# A Helical Minibinder on the Surface of an Acyl Dehydratase

## The site and the starting design

A tryptophan in a loop, just past the end of a helix, is the most distinctive residue of this site. Its broad aromatic face sits beside a proline, and the helix before it offers a mixture of greasy, aromatic and charged side chains. The target is an acyl dehydratase from Actinomycetes, and the binder is a helical minibinder of 91 residues. Everything reported here, structures and outcomes alike, is computed; nothing has been measured.

Target sequence: MTAPAPGVGDPLPSFSVVADEVRLFCYSALTWNPHRIHYDAPYAVEREGYPGLVVHGPFMSGLLLRGAQQWVAGRGRITGARSRSSVPAFSGESLTFVGEVTGVDGDLAELSVRLLRSDGAAACEGTVHVRLTCPSSSTPGSTPCTPPSGR

Starting binder sequence: MEETLLEKIKRLLETEDQQEIYQLAEEIVSELAKKYSRSQLFYLGRLLLALYEGDEKTADEMKEKLKNSPDNLSPEFIEAFIKEFEKKKNQ

This is the structural model for those sequences.
């Protein structure tokens, strides 16, 4: 199954995740991150003033990369990414991945990606760079990815 | 062929690429959460923390709780999982 050539404005497939308490604890353990705001609810609430456990910035960056990778599968590879956490997200919230193609130039594509809280605020946002296995077909004169048919 | 969970864990522990770490750690947690109960995940997380801290007593307790779990966590998986993290701690 061959994905169509990408165009600017194309949406990426979206998905939602609930980062519950146990996922956050396991993530802290796997990444050796001992910061108590991610797994110690009394500490997060009483000492730091958060409404609950804080989702790791790196965990959210991982979700952005998952969303980008789902789009990229079968059409190229990720060559770079950067992201930032803007507002905190908390355990139990539904986090929704959204993204779109923001640039295409030959065999290079750029994606804008975000992880949205239920109130619509972006908890994490980033840019992903992709090298396509087939260049965009939107500009004549590029070398076609698809070999000439054997007719 | 899809990469196994243990293969992902090995890559997580070997890589120095920050983006790869972020992606693999999230993937591993998501796969574990699909396959195992909340209490298995809790024991696994406590085991990892105990291995990191050198707390052998807690580590042994968590290994026993995982082995006695009624769910599908195989003893072979637990042993391989522990071996990979013990190698990392010893480096």
């Amino acid at each position: 199954m061959t994905a169509p050539a990408p165009g600017v404005g194309d949406p990426l497939p979206s998905f939602s995740v609930v980062a519950d308490e146990v996922r956050l604890f396991c993530y802290s353990a796997l990444t050796w991150n001992p910061h108590r705001i991610h797994y110690d609810a009394p500490y997060a609430v009483e000492r730091e003033g958060y409404p609950g456990l804080v989702v790791h910035g790196p965990f959210m960056s991982g979700l952005l990369l998952r969303g980008a990778q789902q789009w990229v599968a079968g059409r190229g590879r990720i060559t770079g990414a950067r992201s930032r956490s803007s507002v905190p997200a908390f355990s139990g919230e539904s986090l929704t991945f959204v993204g779109e193609v923001t640039g295409v130039d030959g065999d290079l594509a750029e994606l804008s990606v975000r992880l949205l809280r239920s109130d619509g605020a972006a908890a994490c946002e980033g840019t992903v760079h992709v090298r396509l296995t087939c260049p965009s077909s939107s500009t004549p004169g590029s070398t076609p990815c698809t070999p000439p048919s054997g007719r | 062929m899809e990469e196994t969970l243990l293969e992902k864990i090995k890559r997580l522990l070997e890589t120095e690429d920050q983006q790869e770490i972020y992606q693999l750690a999230e993937e591993i947690v998501s796969e574990l959460a699909k396959k195992y109960s909340r209490s298995q995940l809790f024991y696994l997380g406590r085991l990892l923390l105990a291995l990191y801290e050198g707390d052998e007593k807690t580590a042994d307790e968590m290994k026993e709780k995982l082995k006695n779990s009624p769910d599908n966590l195989s003893p072979e998986f637990i042993e391989a999982f522990i071996k990979e993290f013990e190698k990392k701690k010893n480096q």

The tryptophan is the target's Trp32. In the starting model, the binder's helices 2 and 3 lie against the target helix that runs from Glu21 to Thr31, while helix 5 reaches Leu30 and Trp32. Helix 2 also meets a second target helix, from Pro58 to Gln69, and a strand at Ala81. Each candidate below is compared with the parent sequence, meaning the best design so far.

## Around the target's Phe25 and Arg66

The first candidate combines Lys34Glu/Arg46Lys. Carrying these edits, the binder is predicted to attach to the target more firmly, and both are carried forward. Binder residue 34, on helix 2, has no steady target contact before or after. On helix 3, Lys46 keeps the contact that Arg46 made with the target's Phe25, and the binder's Arg38 adds a salt bridge to Glu21. These small changes do not show which edit matters.

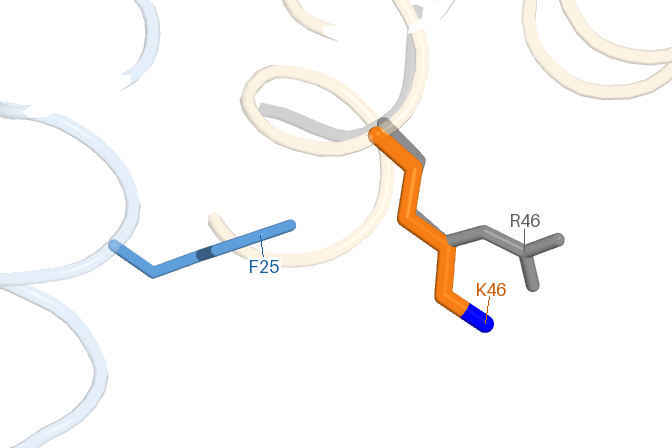
Close-up of Arg46Lys, with the old side chain in gray, the new one in orange and the target's Phe25 in blue. Throughout, dashed lines are the polar contacts of just the one model drawn; the text goes by what most predictions agree on, which may be fewer bonds.

The next candidate carries Ala25Phe/Arg38Glu. Introduced into the parent sequence, the pair produces a large predicted loss in binding, and neither edit is kept. Ala25, on helix 2, rests against the target's Tyr27; Phe25 of the binder spreads onto Cys26, Tyr27, Leu30 and Phe59. On helix 3, Arg38 had paired with the target's Asp20 and Glu21, whereas Glu38 sets a like charge close to Asp20. The whole pose shifts, and repulsion between the acids probably contributes, though the two edits cannot be separated.

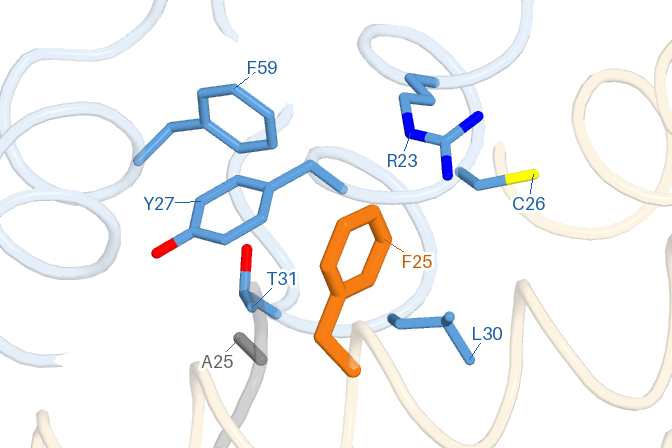
Close-up of Ala25Phe, with the target's Arg23, Cys26, Tyr27, Leu30, Thr31 and Phe59.

Two helix 2 edits follow, Glu26Tyr/Ala33Val. For this variant the predicted affinity shows a gain, and both edits join the parent sequence. Glu26 had formed a salt bridge with the target's Arg66 while touching Phe59, Gly62 and Leu63. Tyr26 gives up the charge pairing but still covers all four residues, and Val33 stays on Arg23 as Ala33 did. The aromatic ring may simply suit this largely nonpolar patch better than a carboxylate. Elsewhere, the backbone of binder Leu48 gains a hydrogen bond to Trp32, and Lys89 now touches that residue too.

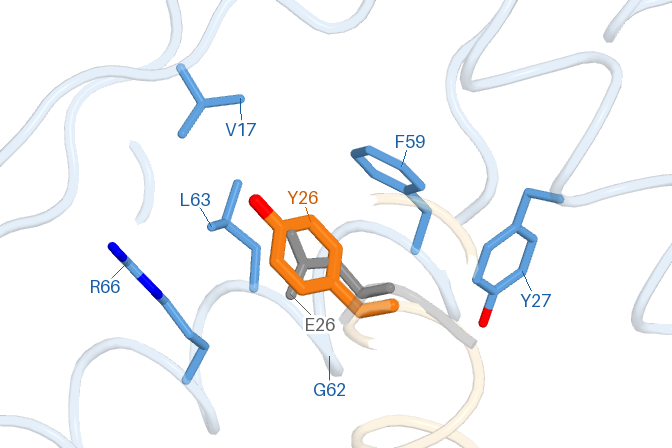
Close-up of Glu26Tyr, with the target's Val17, Tyr27, Phe59, Gly62, Leu63 and Arg66.

## Helix 3 along the target's Val22, Cys26 and Ala29

The candidate Arg38Tyr/Leu49Arg changes two positions on helix 3. With both edits in place, the binder appears in the predictions to underperform the parent sequence by a wide margin, and it is set aside. Arg38 had lain on the target's Val22, and Leu49 had filled a nonpolar space among Phe25, Ala29 and Tyr39. The model finds no reliable placement for the new side chains. A charged arginine is likely to be a poor substitute for leucine in such surroundings.

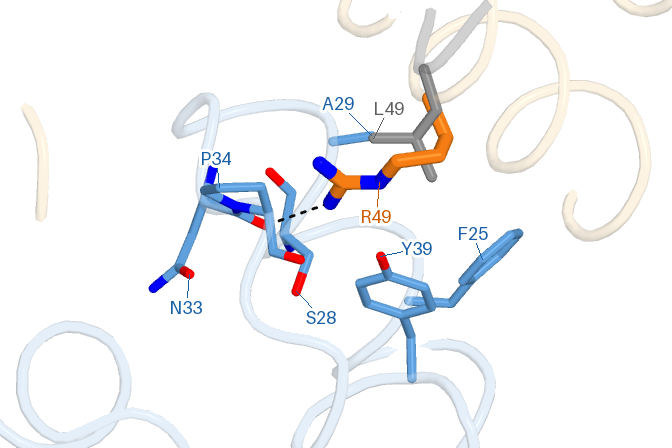
Close-up of Leu49Arg, with the target's Phe25, Ser28, Ala29, Asn33, Pro34 and Tyr39.

Leu41Gln is tried alone, one step further along the same face. The variant is predicted to engage the target much less strongly than the parent sequence does, so Leu41 stays. That leucine contacts the target's Val22 and Cys26; with glutamine the model no longer settles on a trustworthy pose. Placing a polar amide against two mostly nonpolar side chains plausibly explains the loss.

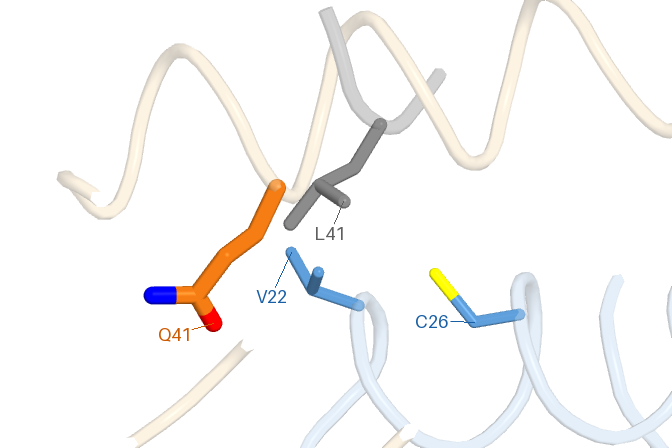
Close-up of Leu41Gln, with the target's Val22 and Cys26.

## The loop at Trp32 and Pro34

Tyr52Arg/Phe85Arg alters helices 3 and 5 together. Binding to the target is what is examined, and the predicted result is a large loss relative to the parent sequence, which remains unchanged. Arg52 still reaches the target's Trp32 and Pro34, as Tyr52 did, but Arg85 loses the contacts that Phe85 made with Leu30 and Trp32. The hydrogen bond from the backbone of Leu48 to Trp32 also disappears. Replacing two aromatic rings with charged chains probably weakens the greasy packing here, although the share of each edit is unknown.

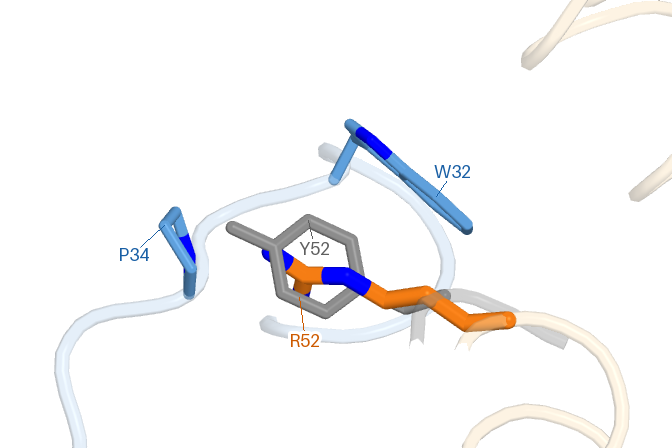
Close-up of Tyr52Arg, with the old binder laid onto the new pose and the target's Trp32 and Pro34 shown.

The single edit Tyr52Phe takes only the hydroxyl group from that tyrosine. Carrying it, the binder is predicted to attach far less firmly, and the tyrosine is retained. Phe52 touches the same Trp32 and Pro34 as before, so the listed contacts do not explain the drop. The hydroxyl appears to matter in the prediction, but its role is not visible.

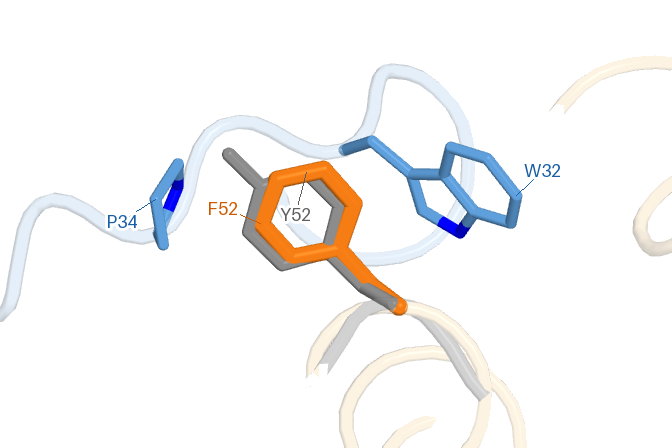
Close-up of Tyr52Phe, with the target's Trp32 and Pro34.

## Helix 2 over the target's Tyr27 and Arg23

The candidate Tyr22Trp/Ala25Val returns to helix 2. Introduced into the parent sequence, it produces a large predicted loss, and neither edit is adopted. Tyr22 had rested on the target's Pro58 and Ser61, and Ala25 on Tyr27; the model gives no dependable pose for their replacements. Both edits add bulk, which may be hard to accommodate between the helices.

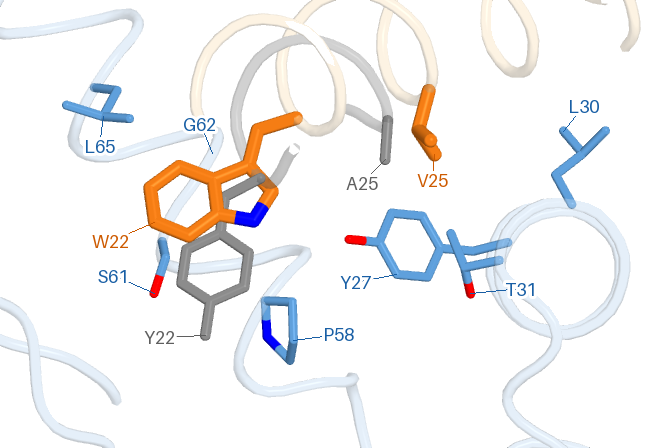
Close-up of Tyr22Trp/Ala25Val, with the target's Tyr27, Leu30, Thr31, Pro58, Ser61, Gly62 and Leu65.

Further along the helix comes Val29Thr/Val33Ala, whose second edit restores the starting residue. The predicted affinity falls sharply, and both valines stay. Val29 had touched the target's Arg23, Cys26 and Tyr27, but Thr29 keeps only Arg23. Ala33 still meets Arg23, as Val33 did. Threonine's added polarity may fit the Cys26 and Tyr27 surface less well, but the paired edits leave this unproven.

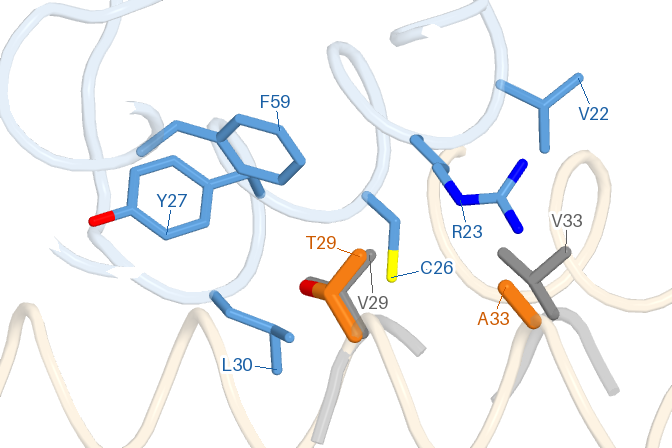
Close-up of Val29Thr/Val33Ala, with the target's Val22, Arg23, Cys26, Tyr27, Leu30 and Phe59.

## From Trp32 across to Leu65

Lys46Arg/Tyr52Ala brings back the starting arginine at one position and shortens the other side chain. With these edits in place, the binder appears, by prediction, to underperform the parent sequence badly, and neither is kept. Lys46 had lain on the target's Phe25 and Tyr52 on Trp32 and Pro34; neither new residue is placed with confidence. Alanine cannot supply the aromatic surface that tyrosine offers to Trp32, a likely contributor to the loss.

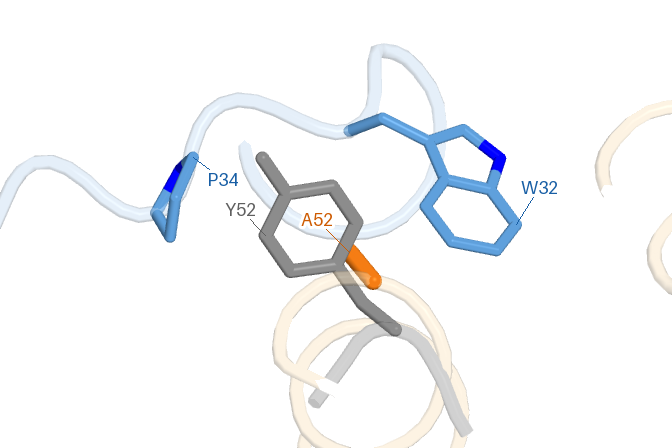
Close-up of Tyr52Ala, with the target's Trp32 and Pro34.

Gln23Leu is a lone edit on helix 2. The variant is predicted to engage the target more strongly than the parent sequence does, and Leu23 is carried forward. Gln23 had touched the target's Leu65; Leu23 keeps that contact and adds Arg66, while the neighboring Tyr22 now meets Leu65 as well. A nonpolar side chain is a natural match for Leu65, which may account for the improvement.

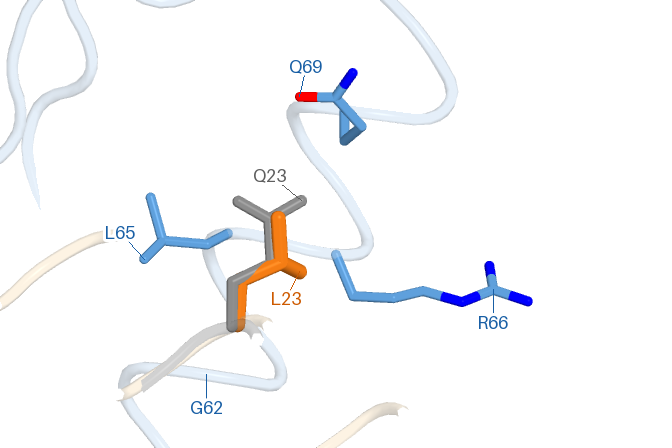
Close-up of Gln23Leu, with the target's Gly62, Leu65, Arg66 and Gln69.

## The target's Leu30 and its neighbors

The candidate Leu12Pro/Arg38Tyr joins an edit on helix 1 to one on helix 3. Binding is again the question, and the predicted result is a large loss relative to the parent sequence, which stands. Pro12 gives up the contact that Leu12 made with the target's Leu30. Tyr38 remains on Val22 but loses the salt bridge to Glu21. Proline commonly disrupts helices, so it may disturb more than its own contact; the loss cannot be assigned to either edit alone.

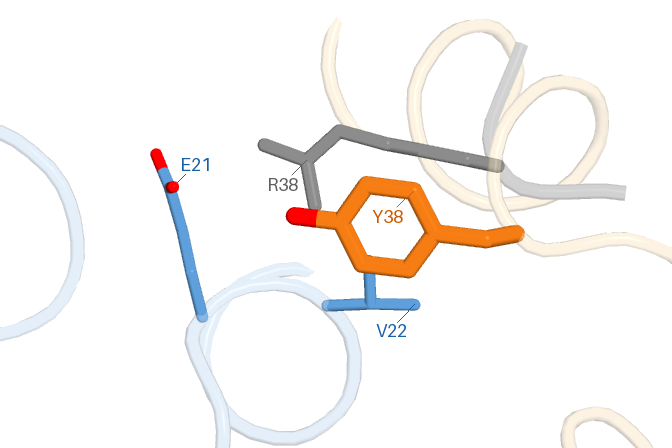
Close-up of Arg38Tyr, with the target's Glu21 and Val22.

Lys46Phe/Phe85Ala tests helices 3 and 5 together. Carrying both edits, the binder is predicted to attach much less firmly, and the parent sequence is unchanged. Phe46 still lies on the target's Phe25. Ala85, however, loses Leu30 and has only a marginal contact with Trp32, even though the binder's Phe81 moves onto Leu30. The missing aromatic bulk at position 85 is a plausible cause, but not an isolated one.

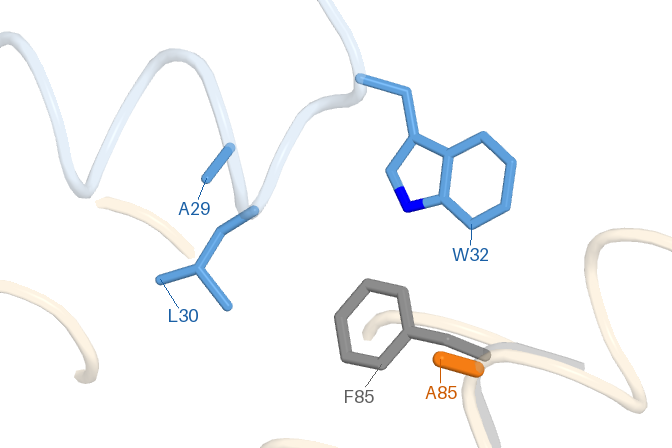
Close-up of Phe85Ala, with the target's Ala29, Leu30 and Trp32.

## From the target's Pro58 to its Ala81 strand

Tyr22Ala/Phe42Ile trims helix 2 and reshapes a side chain on helix 3. Introduced into the parent sequence, the pair produces a predicted gain in binding, and both edits are carried forward. Ala22 keeps the target's Pro58 and Ser61 but releases Leu65. Ile42 settles on Phe25, where Phe42 had made only a marginal contact. The smaller side chains may fit more neatly, though the edits are not separated. Nearby, Leu48 gains a contact with Leu30 as Leu12 loses one.

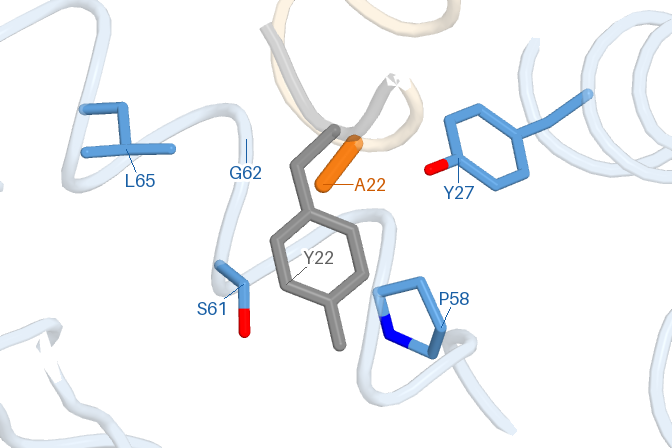
Close-up of Tyr22Ala, with the target's Tyr27, Pro58, Ser61, Gly62 and Leu65.

Gln19Val is a single edit near the start of helix 2. Its predicted affinity shows a plain loss, and Gln19 remains. The glutamine side chain had formed a hydrogen bond to the backbone of the target's Ala81 and packed against that residue. Val19 touches Leu65 and Gly80 instead, but cannot replace the hydrogen bond, which probably accounts for some of the loss.

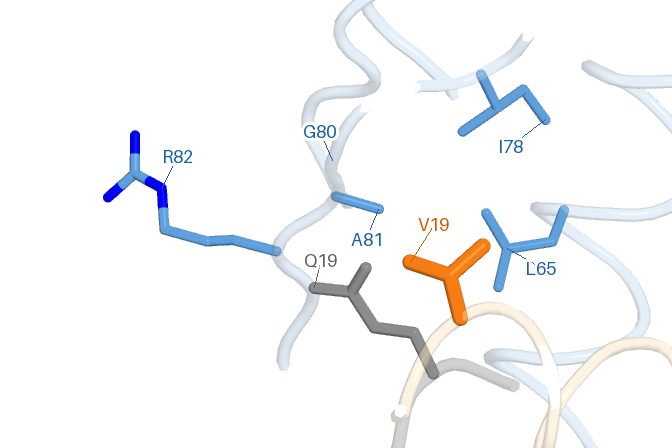
Close-up of Gln19Val, with the target's Leu65, Ile78, Gly80, Ala81 and Arg82.

Gln19Asn/Ser30His revisits that position along with another on helix 2. With both edits in place, the binder appears, by prediction, to match the parent sequence, so the parent is retained. Asn19 preserves the side-chain hydrogen bond to Ala81's backbone and rests on Leu65. His30 makes only a fleeting contact with Arg66, where Ser30 had no steady contact. Keeping an amide at position 19 is consistent with the parity.

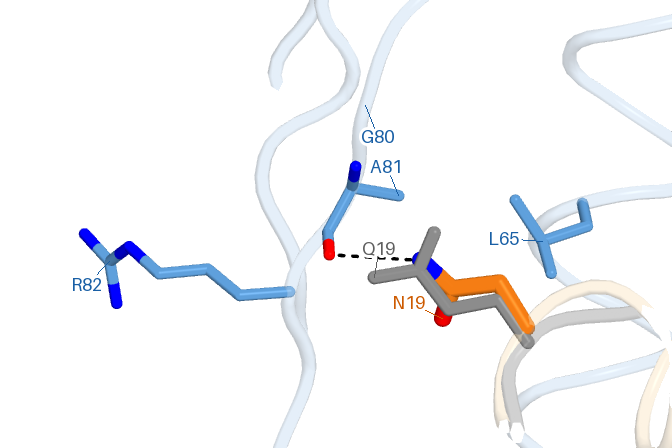
Close-up of Gln19Asn, with the target's Leu65, Gly80, Ala81 and Arg82.

## The complete design

The best design is therefore the parent sequence reached with Tyr22Ala/Phe42Ile. It differs from the start by Lys34Glu, Arg46Lys, Glu26Tyr, Ala33Val, Gln23Leu, Tyr22Ala and Phe42Ile, and its predicted binding is far stronger than that of the starting design.

Final binder sequence: MEETLLEKIKRLLETEDQQEIALLAYEIVSELVEKYSRSQLIYLGKLLLALYEGDEKTADEMKEKLKNSPDNLSPEFIEAFIKEFEKKKNQ

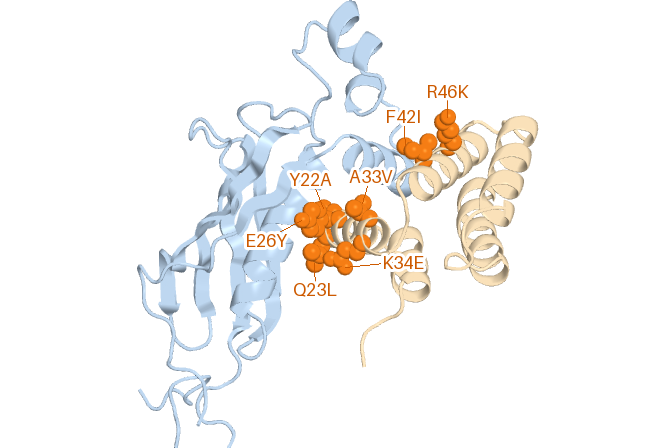
The whole final complex, with the target in pale blue, the binder in pale orange and the side chains that differ from the start as orange spheres.

## What this target wants from a binder

The predictions favor a binder that lays two helices along the target's Glu21 to Thr31 helix and closes over Trp32. On helix 3, position 41 needs a nonpolar side chain for Val22 and Cys26, since glutamine alone brings a large predicted loss. Leucine at position 49 suits the space among Phe25, Ala29 and Tyr39, and arginine there is best avoided, although it was tried only alongside another edit. Position 52 calls for tyrosine specifically: phenylalanine alone fares far worse, and arginine and alanine do so in combinations. Phenylalanine at 85 likewise appears worth keeping against Leu30 and Trp32.

On helix 2, leucine at 23 is the clearest improvement, because it was tested alone. Tyrosine at 26 covers the surface from Phe59 to Arg66, and isoleucine at 42, on helix 3, lies on Phe25; both arrived with partners, so their individual value is less certain. Small residues at 22 and 25 look preferable to bulkier ones, and valine at 29 to threonine, with the same reservation. Position 19 needs an amide side chain that can reach Ala81's backbone, a need that valine does not meet. Near Asp20 and Glu21, the predictions favor arginine at 38 and caution against an acid, but every replacement there came with a second edit.